# Minibinder substitutions against a Streptomyces restriction endonuclease

The target is a restriction endonuclease from an unclassified Streptomyces, possibly a single domain of it.

Target sequence: MRYSLAHLDALDPRAFELAICALLRRDGLTAEHVGKAGDKGADVLVVDRSRRRVVVQCKRLRPDRRVGDQDVQRVNGTYRHDHGAQFAVIVTTGGFTAAARASGPRYGIRLVDRDALERWADLGEPLYRILRVPDEGAQRRRWAPGSWWRARTLG

Starting binder sequence: DEDEDESEEEESEKMKKIKALRKKFKGGAKAAEKFMGSSTDERFEAIEAFSDFLDEKGYSDQYYNDKFDEDDIVALFIEFLLDQGVSPEELQ

A model of the two together, with the target as the first chain:
Amino acid sequence: MRYSLAHLDALDPRAFELAICALLRRDGLTAEHVGKAGDKGADVLVVDRSRRRVVVQCKRLRPDRRVGDQDVQRVNGTYRHDHGAQFAVIVTTGGFTAAARASGPRYGIRLVDRDALERWADLGEPLYRILRVPDEGAQRRRWAPGSWWRARTLG
Amino acid sequence: DEDEDESEEEESEKMKKIKALRKKFKGGAKAAEKFMGSSTDERFEAIEAFSDFLDEKGYSDQYYNDKFDEDDIVALFIEFLLDQGVSPEELQ
């Protein structure tokens, strides 16, 4: 599937987050939309083929608006320690201020602006190629029914 | 209409199973949320296990090619939980 920028601009914020989930899945990533609960600067949680944990924050803005350094600092305050992610991504239909562009990479936060979003969503370029995320090869465990949930305390 | 490609037939059977799970577990989204965990670390663990499940059961092609809508993905997670030994009663 493909999303034009015009299509993405017409989505409300929740629908935009779900579109980002679909795009992440198209890239071969396992993605979960978090919604409101426990969302400290994370809208989508991602586990990639190398089993890296990634948090994604989505900012559906008008094309002329920009994500500022305050949003970058909020993600930086949570993604590593509170979420346990190896890096974070902020995706916007708008742009980033100069301050945000300076601080994001220093904190391990990758920035997907409107031009990068078009390359990813409409032109089909994989996000990890756009962001130059290193290829560490696939990490796969043998699936064993009953191995996961029994360690959890439910109800 | 006369496509006998084994791959397409397998996709149709998987989609039928998923649609049946959606129908059987209409309230399943709320029930399944309990098993995702409350912390982000617990949710990442669930996503990791779910990813392995998709690969093992042969759902990866449809999952990564946007063949599943949100309700289908909930149904897939329900199947994952059943496979983990969660009782159907807990998922109603």

All structures and outcomes here are computed predictions, and no binding was measured.

## Binder helix 3 and the target's strands

The mutant p.Phe35Leu/p.Glu48Trp/p.Gln84Tyr/p.Gly85Leu is predicted to diminish binding greatly. In the parent, the starting binder, Glu48 forms a salt bridge with target Arg53, while Phe35, Gln84 and, marginally, Gly85 touch target Trp149. Three of the new side chains are bulkier and may crowd the interface, but the mutant cannot be placed reliably and no single cause stands out.

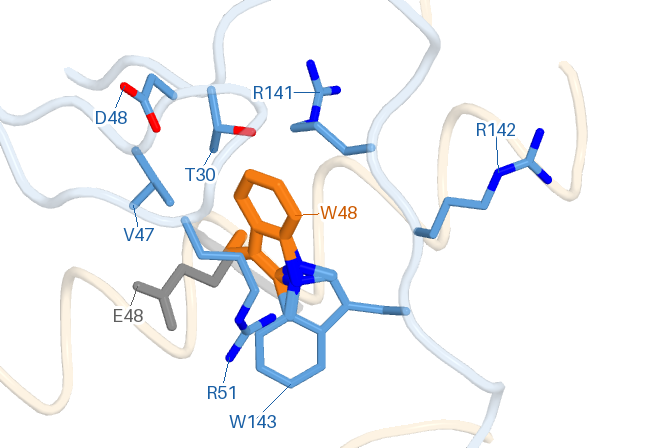
The p.Glu48Trp site near target Val47, Arg51 and Trp143, with the old side chain gray, the new one orange and target residues blue. Throughout, dashed lines are the polar contacts of just the one model drawn; a bond that most other predictions lack is treated as absent in the text.

Predicted binding is also far weaker for p.Glu45Ile/p.Ile47Thr/p.Lys57Leu/p.Glu70Arg. Binder Ile47 lies across target Thr30, Glu32, Leu45 and Val47, whereas the other three positions make little or no steady contact. A smaller, polar threonine plausibly covers this patch less well, although the mutant's position is too uncertain to confirm it.

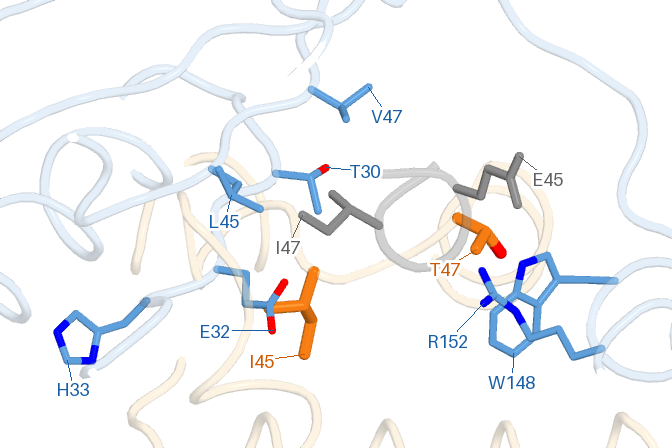
The p.Ile47Thr and p.Glu45Ile substitutions laid onto the parent's pose, with target Thr30, Glu32, Leu45, Val47 and Arg152.

The combination p.Phe35Leu/p.Phe44Asn/p.Phe53Tyr/p.Asp83Leu is expected to hurt severely. The ring of binder Phe44 rests on target Leu45, Val47, Arg53, Val54 and Val55, a largely nonpolar surface that asparagine should suit poorly. Binder Phe35 and Phe53 also touch target tryptophans, and Asp83 grazes one, so with no dependable model of the complex the loss may be shared.

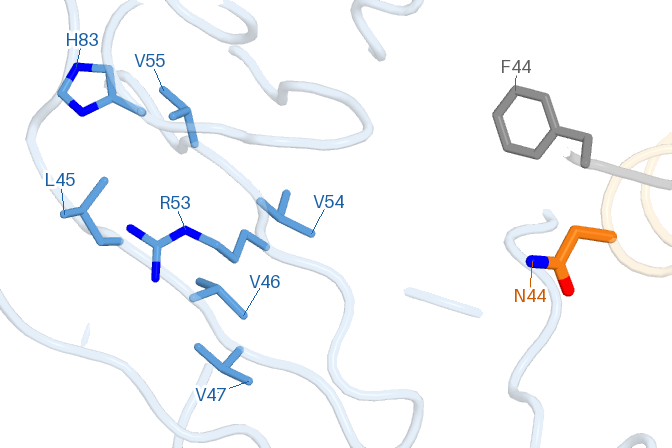
The p.Phe44Asn site with target Leu45, Val47, Arg53 and Val55.

With p.Glu48Lys/p.Glu70Met, predicted binding is weaker. Binder Lys48 keeps the contact with target Val47 and hydrogen bonds to target Arg51 through the backbone, but it puts a positive charge beside target Arg53. Repulsion may contribute, even though binder Glu45 takes over the salt bridge. Binder Met70 gives up a faint contact with target Leu18.

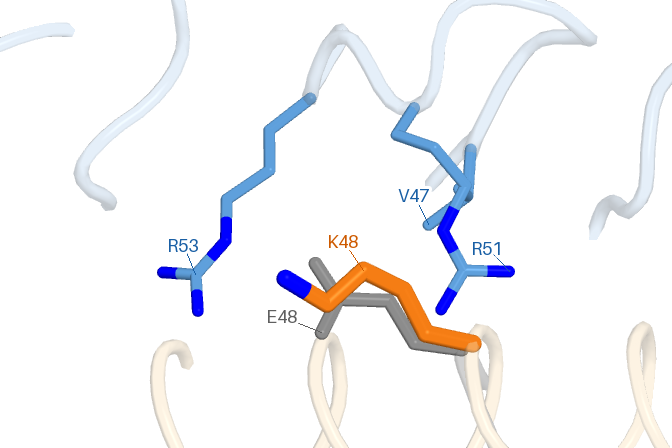
The p.Glu48Lys site with target Val47, Arg51 and Arg53.

The mutant p.Glu42Pro/p.Arg43Ile/p.Ile47Val/p.Glu48Gln is expected to reduce affinity sharply. All four positions lie in binder helix 3 and, in the parent, contact the target, including its Arg152, Leu45 and Val47. Proline could distort the helix and valine offers less nonpolar surface than isoleucine, but no trustworthy arrangement emerges to test either idea.

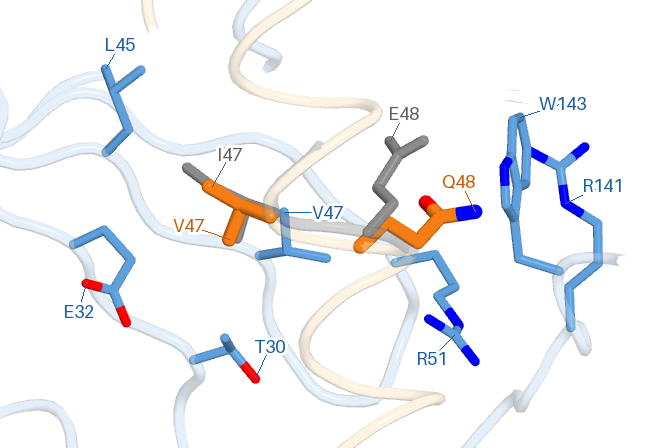
The p.Ile47Val and p.Glu48Gln sites with target Thr30, Leu45, Val47 and Arg51.

The pair p.Phe44Ile/p.Glu90Asp is far inferior by the score. Binder Glu90 sits in a loop without steady target contact, making position 44 the likelier cause. Isoleucine is hydrophobic but branched and shorter, and may be unable to replace a flat ring across the target's strands. The mutant's placement is again unresolved, and the starting design remains the parent.

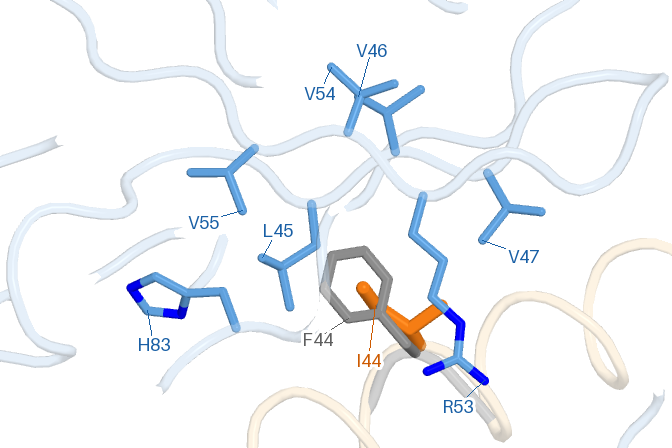
The p.Phe44Ile site with target Leu45, Val47, Arg53, Val54 and Val55.

## The target's Arg25 helix and tryptophan loop

The mutant p.Asp41Ser/p.Asp66Asn is predicted to boost binding greatly. Binder Ser41 loses the aspartate's salt bridge with target Arg53 and only brushes that region. Binder residue 66 moves from target Met1 to target Ala22, touching it and hydrogen bonding to its backbone, perhaps because an amide can donate a hydrogen bond where a carboxylate cannot.

Elsewhere, binder Phe44 reaches target Ala85 and binder Tyr63 gains a hydrogen bond to target Glu32, a residue that binder Met36 no longer touches. Both substitutions are carried forward in the new parent.

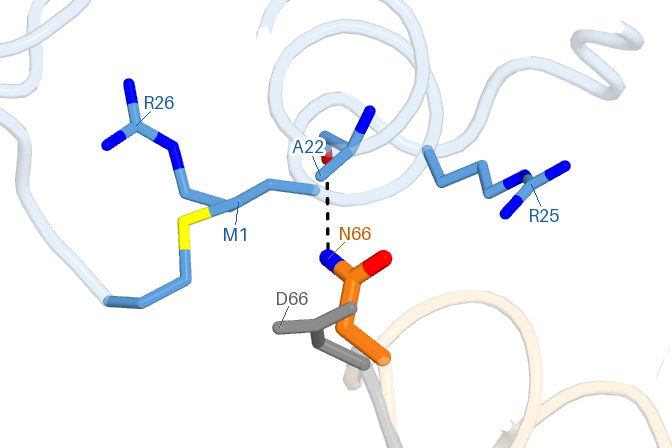
The p.Asp66Asn site with target Met1, Ala22, Arg25 and Arg26.

Against this parent, p.Phe50Tyr/p.Gln84Tyr is expected to hurt badly. Binder Tyr84 contacts more of the target's Trp143–Trp149 loop than glutamine does and hydrogen bonds to the backbone of Gly146, Ser147 and Trp148 there. Binder Tyr50 loses only a glancing contact with target Glu32. These contacts do not explain the decline, and a richer local network evidently need not improve the whole design.

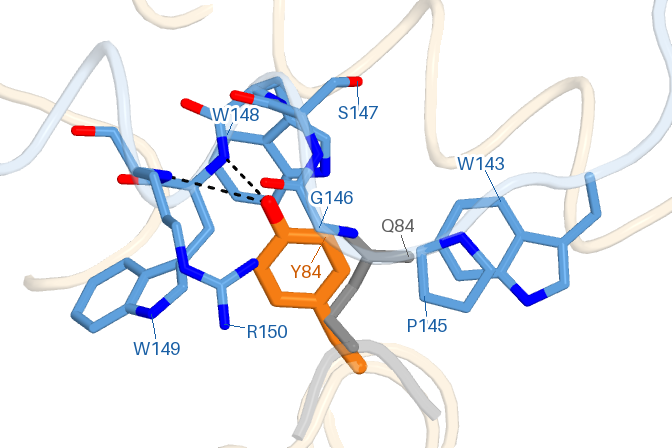
The p.Gln84Tyr site with target Trp143, Gly146, Ser147, Trp148 and Trp149.

Predicted affinity drops steeply for p.Phe44Glu/p.Asp55Ser/p.Ile73Gln/p.Gln84Trp. Binder Glu44 would bring a charge to the patch around target Leu45, Val55 and Ala85, while binder Trp84 adds bulk beside the tryptophan loop. The parent's Asp55 and Ile73 make only slight contacts. Either of the larger changes could be responsible, as the model finds no convincing way to dock the mutant.

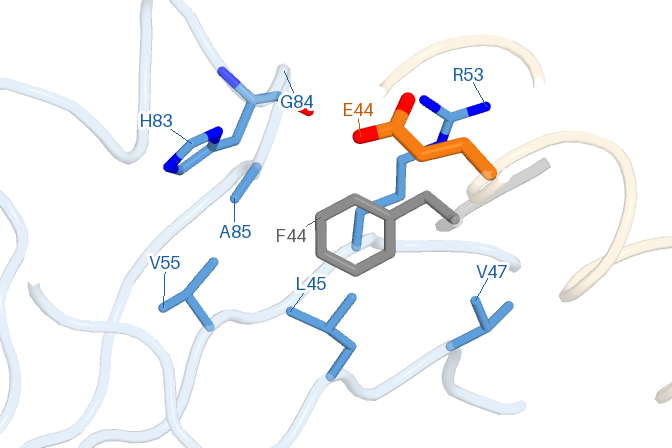
The p.Phe44Glu substitution laid onto the parent's pose, with target Leu45, Val55, His83 and Ala85.

## The target's arginines and the binder's acidic side chains

The mutant p.Glu42Gln/p.Glu48Trp is inferior to the parent by the score. Binder Trp48 leans against target Arg51, giving up both the Val47 contact and the Arg53 salt bridge on the target. The indole may be too large to settle against that valine. Binder Gln42 just reaches target Arg152, and binder Phe35 gains a contact with target Thr153.

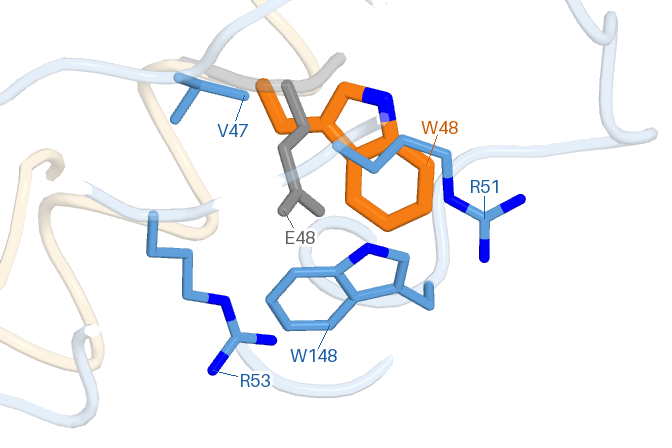
The p.Glu48Trp site with target Val47, Arg51, Arg53 and Trp148.

The pair p.Phe50Gly/p.Glu70Leu is predicted to diminish binding severely. In this parent, binder Glu70 touches target Leu18 and forms a salt bridge with target Arg25, though it also lies near the like-charged target Glu32. Leucine keeps no steady contact, and binder Phe44 loses target Ala85. Binder Phe50 hardly meets the target, but glycine could destabilize helix 3, so either substitution may matter.

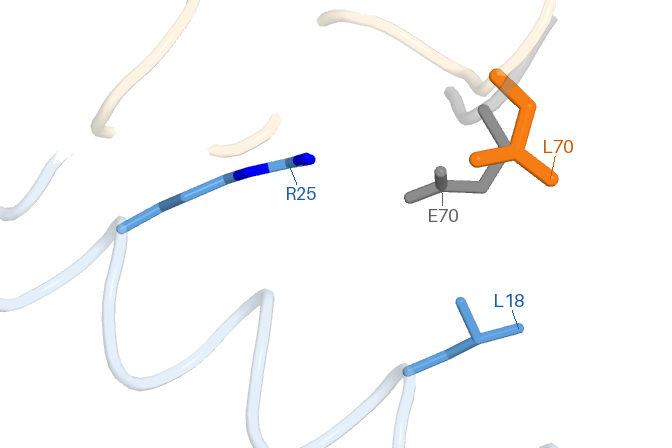
The p.Glu70Leu site with target Leu18 and Arg25.

For p.Asp52Ile/p.Ile73Ala, predicted binding is much weaker. Binder Ile52 still touches target Trp143 but cannot keep the salt bridge with target Arg51. Binder Ala73 remains in faint contact with target Arg25. Binder Met36 regains target Glu32, yet binder Tyr63 loses its hydrogen bond to that residue and binder Asn66 leaves target Ala22, suggesting a shift that extends beyond the substituted sites.

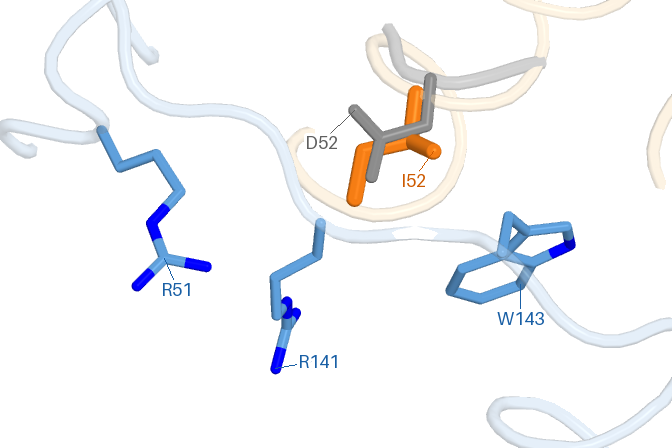
The p.Asp52Ile site with target Arg51, Arg141 and Trp143.

The mutant p.Phe44Gln/p.Ile47Gln is expected to reduce affinity drastically. It replaces both large nonpolar binder side chains that meet at target Leu45 with polar amides, and no credible binding arrangement remains. The effects cannot be separated, but the result fits the inference that the target's strands need hydrophobic cover.

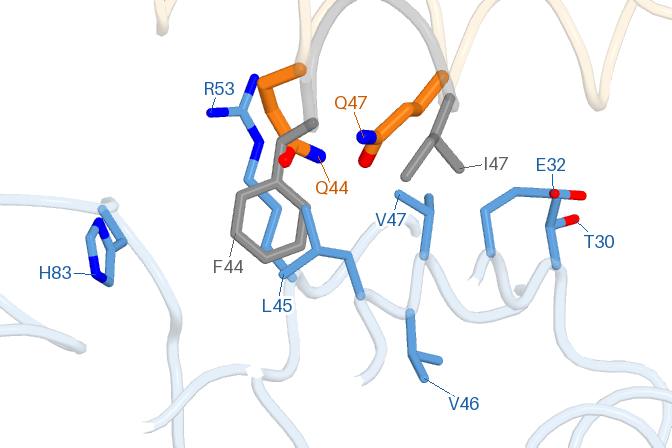
The p.Phe44Gln and p.Ile47Gln substitutions laid onto the parent's pose, with target Thr30, Leu45, Val47 and Arg53.

Predicted binding is essentially unchanged by p.Ser41Asp/p.Glu42Asp. Binder Asp41 restores the salt bridge with target Arg53. Binder Asp42, unlike the parent's glutamate, engages target Arg152 through a salt bridge and a backbone hydrogen bond. Such ion pairs may add little if they are exposed to water. The result also suggests, without isolating it, that p.Asp66Asn supplies more of the earlier gain than p.Asp41Ser. The parent is retained.

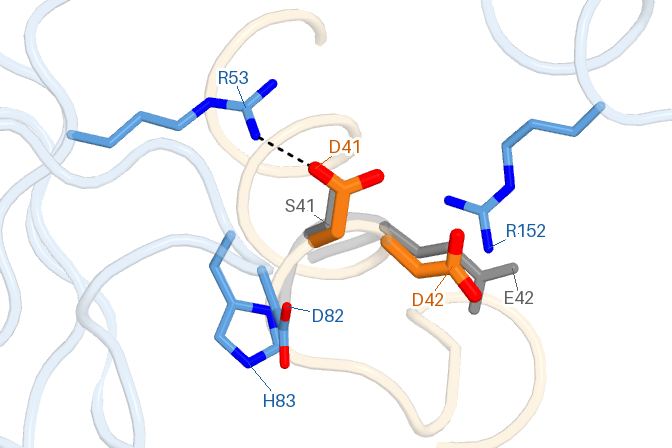
The p.Ser41Asp and p.Glu42Asp sites with target Arg53, His83 and Arg152.

## Binder helices 3, 4 and 5

The mutant p.Glu48Ala/p.Gln62Leu/p.Tyr64Phe/p.Gln84Glu is expected to enhance affinity. Binder Glu84 hydrogen bonds to target Trp143, Trp148 and Trp149 and to the backbone of target Gly146, plausibly because a carboxylate is a good acceptor for the loop's NH groups. Binder Ala48 keeps the contact with target Val47 without the Arg53 salt bridge, so that bridge appears dispensable here.

Binder Phe64 stays against target Arg25, Gly28 and Leu29 while losing the hydrogen bond to target Thr30, and binder Leu62 makes no steady contact. Binder Met36 gains a backbone hydrogen bond with target Arg152, and binder Ile73 settles against target Arg25. No substitution can be credited individually, and all four are carried forward.

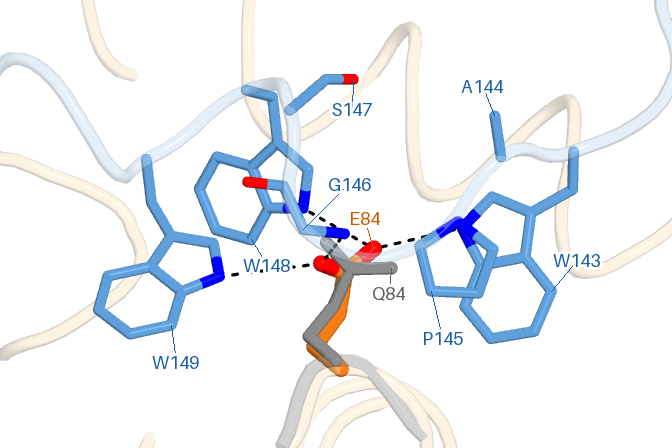
The p.Gln84Glu site with target Trp143, Gly146, Trp148 and Trp149.

## The whole interface

The best design overall is p.Asp41Ser/p.Glu48Ala/p.Gln62Leu/p.Tyr64Phe/p.Asp66Asn/p.Gln84Glu. Its predicted binding is far stronger than that of the starting binder, and its interface is modelled with confidence.

Final binder sequence: DEDEDESEEEESEKMKKIKALRKKFKGGAKAAEKFMGSSTSERFEAIAAFSDFLDEKGYSDLYFNNKFDEDDIVALFIEFLLDEGVSPEELQ

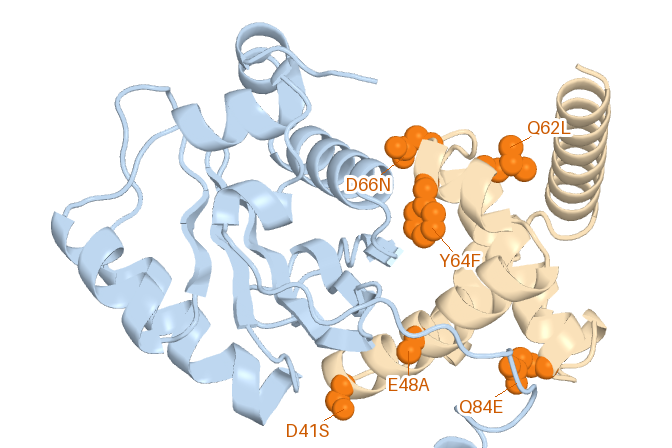
The whole final complex, with the target pale blue, the binder pale orange and side chains that differ from the start as orange spheres.

The predictions favor a hydrophobic center, with binder Phe44 and Ile47 covering the target's strands around Leu45, Val47 and Val55. Every mutant altering either position fares far worse, although each carries other substitutions. Beside this center, small Ala48 suffices against target Val47.

At the target's Arg25 helix and the adjoining strand, the favored binder residues are aromatic Tyr63 and Phe64, an amide at 66 for the backbone of target Ala22, and acidic Glu70 for target Arg25. The target's tryptophan loop is met by nonpolar binder Ala46, Ala49, Phe53, Phe80, Leu81 and Val86, with Glu84 accepting hydrogen bonds. Binder Asp52 is worth keeping opposite target Arg51, whereas extra salt bridges from binder positions 41 and 42 bring no evident predicted benefit.

Subject to the same caution about combined substitutions, the predictions disfavor smaller or polar side chains at binder positions 44 and 47, lysine or tryptophan at 48, large aromatics at 84, and replacement of Phe50, Asp52 or Glu70.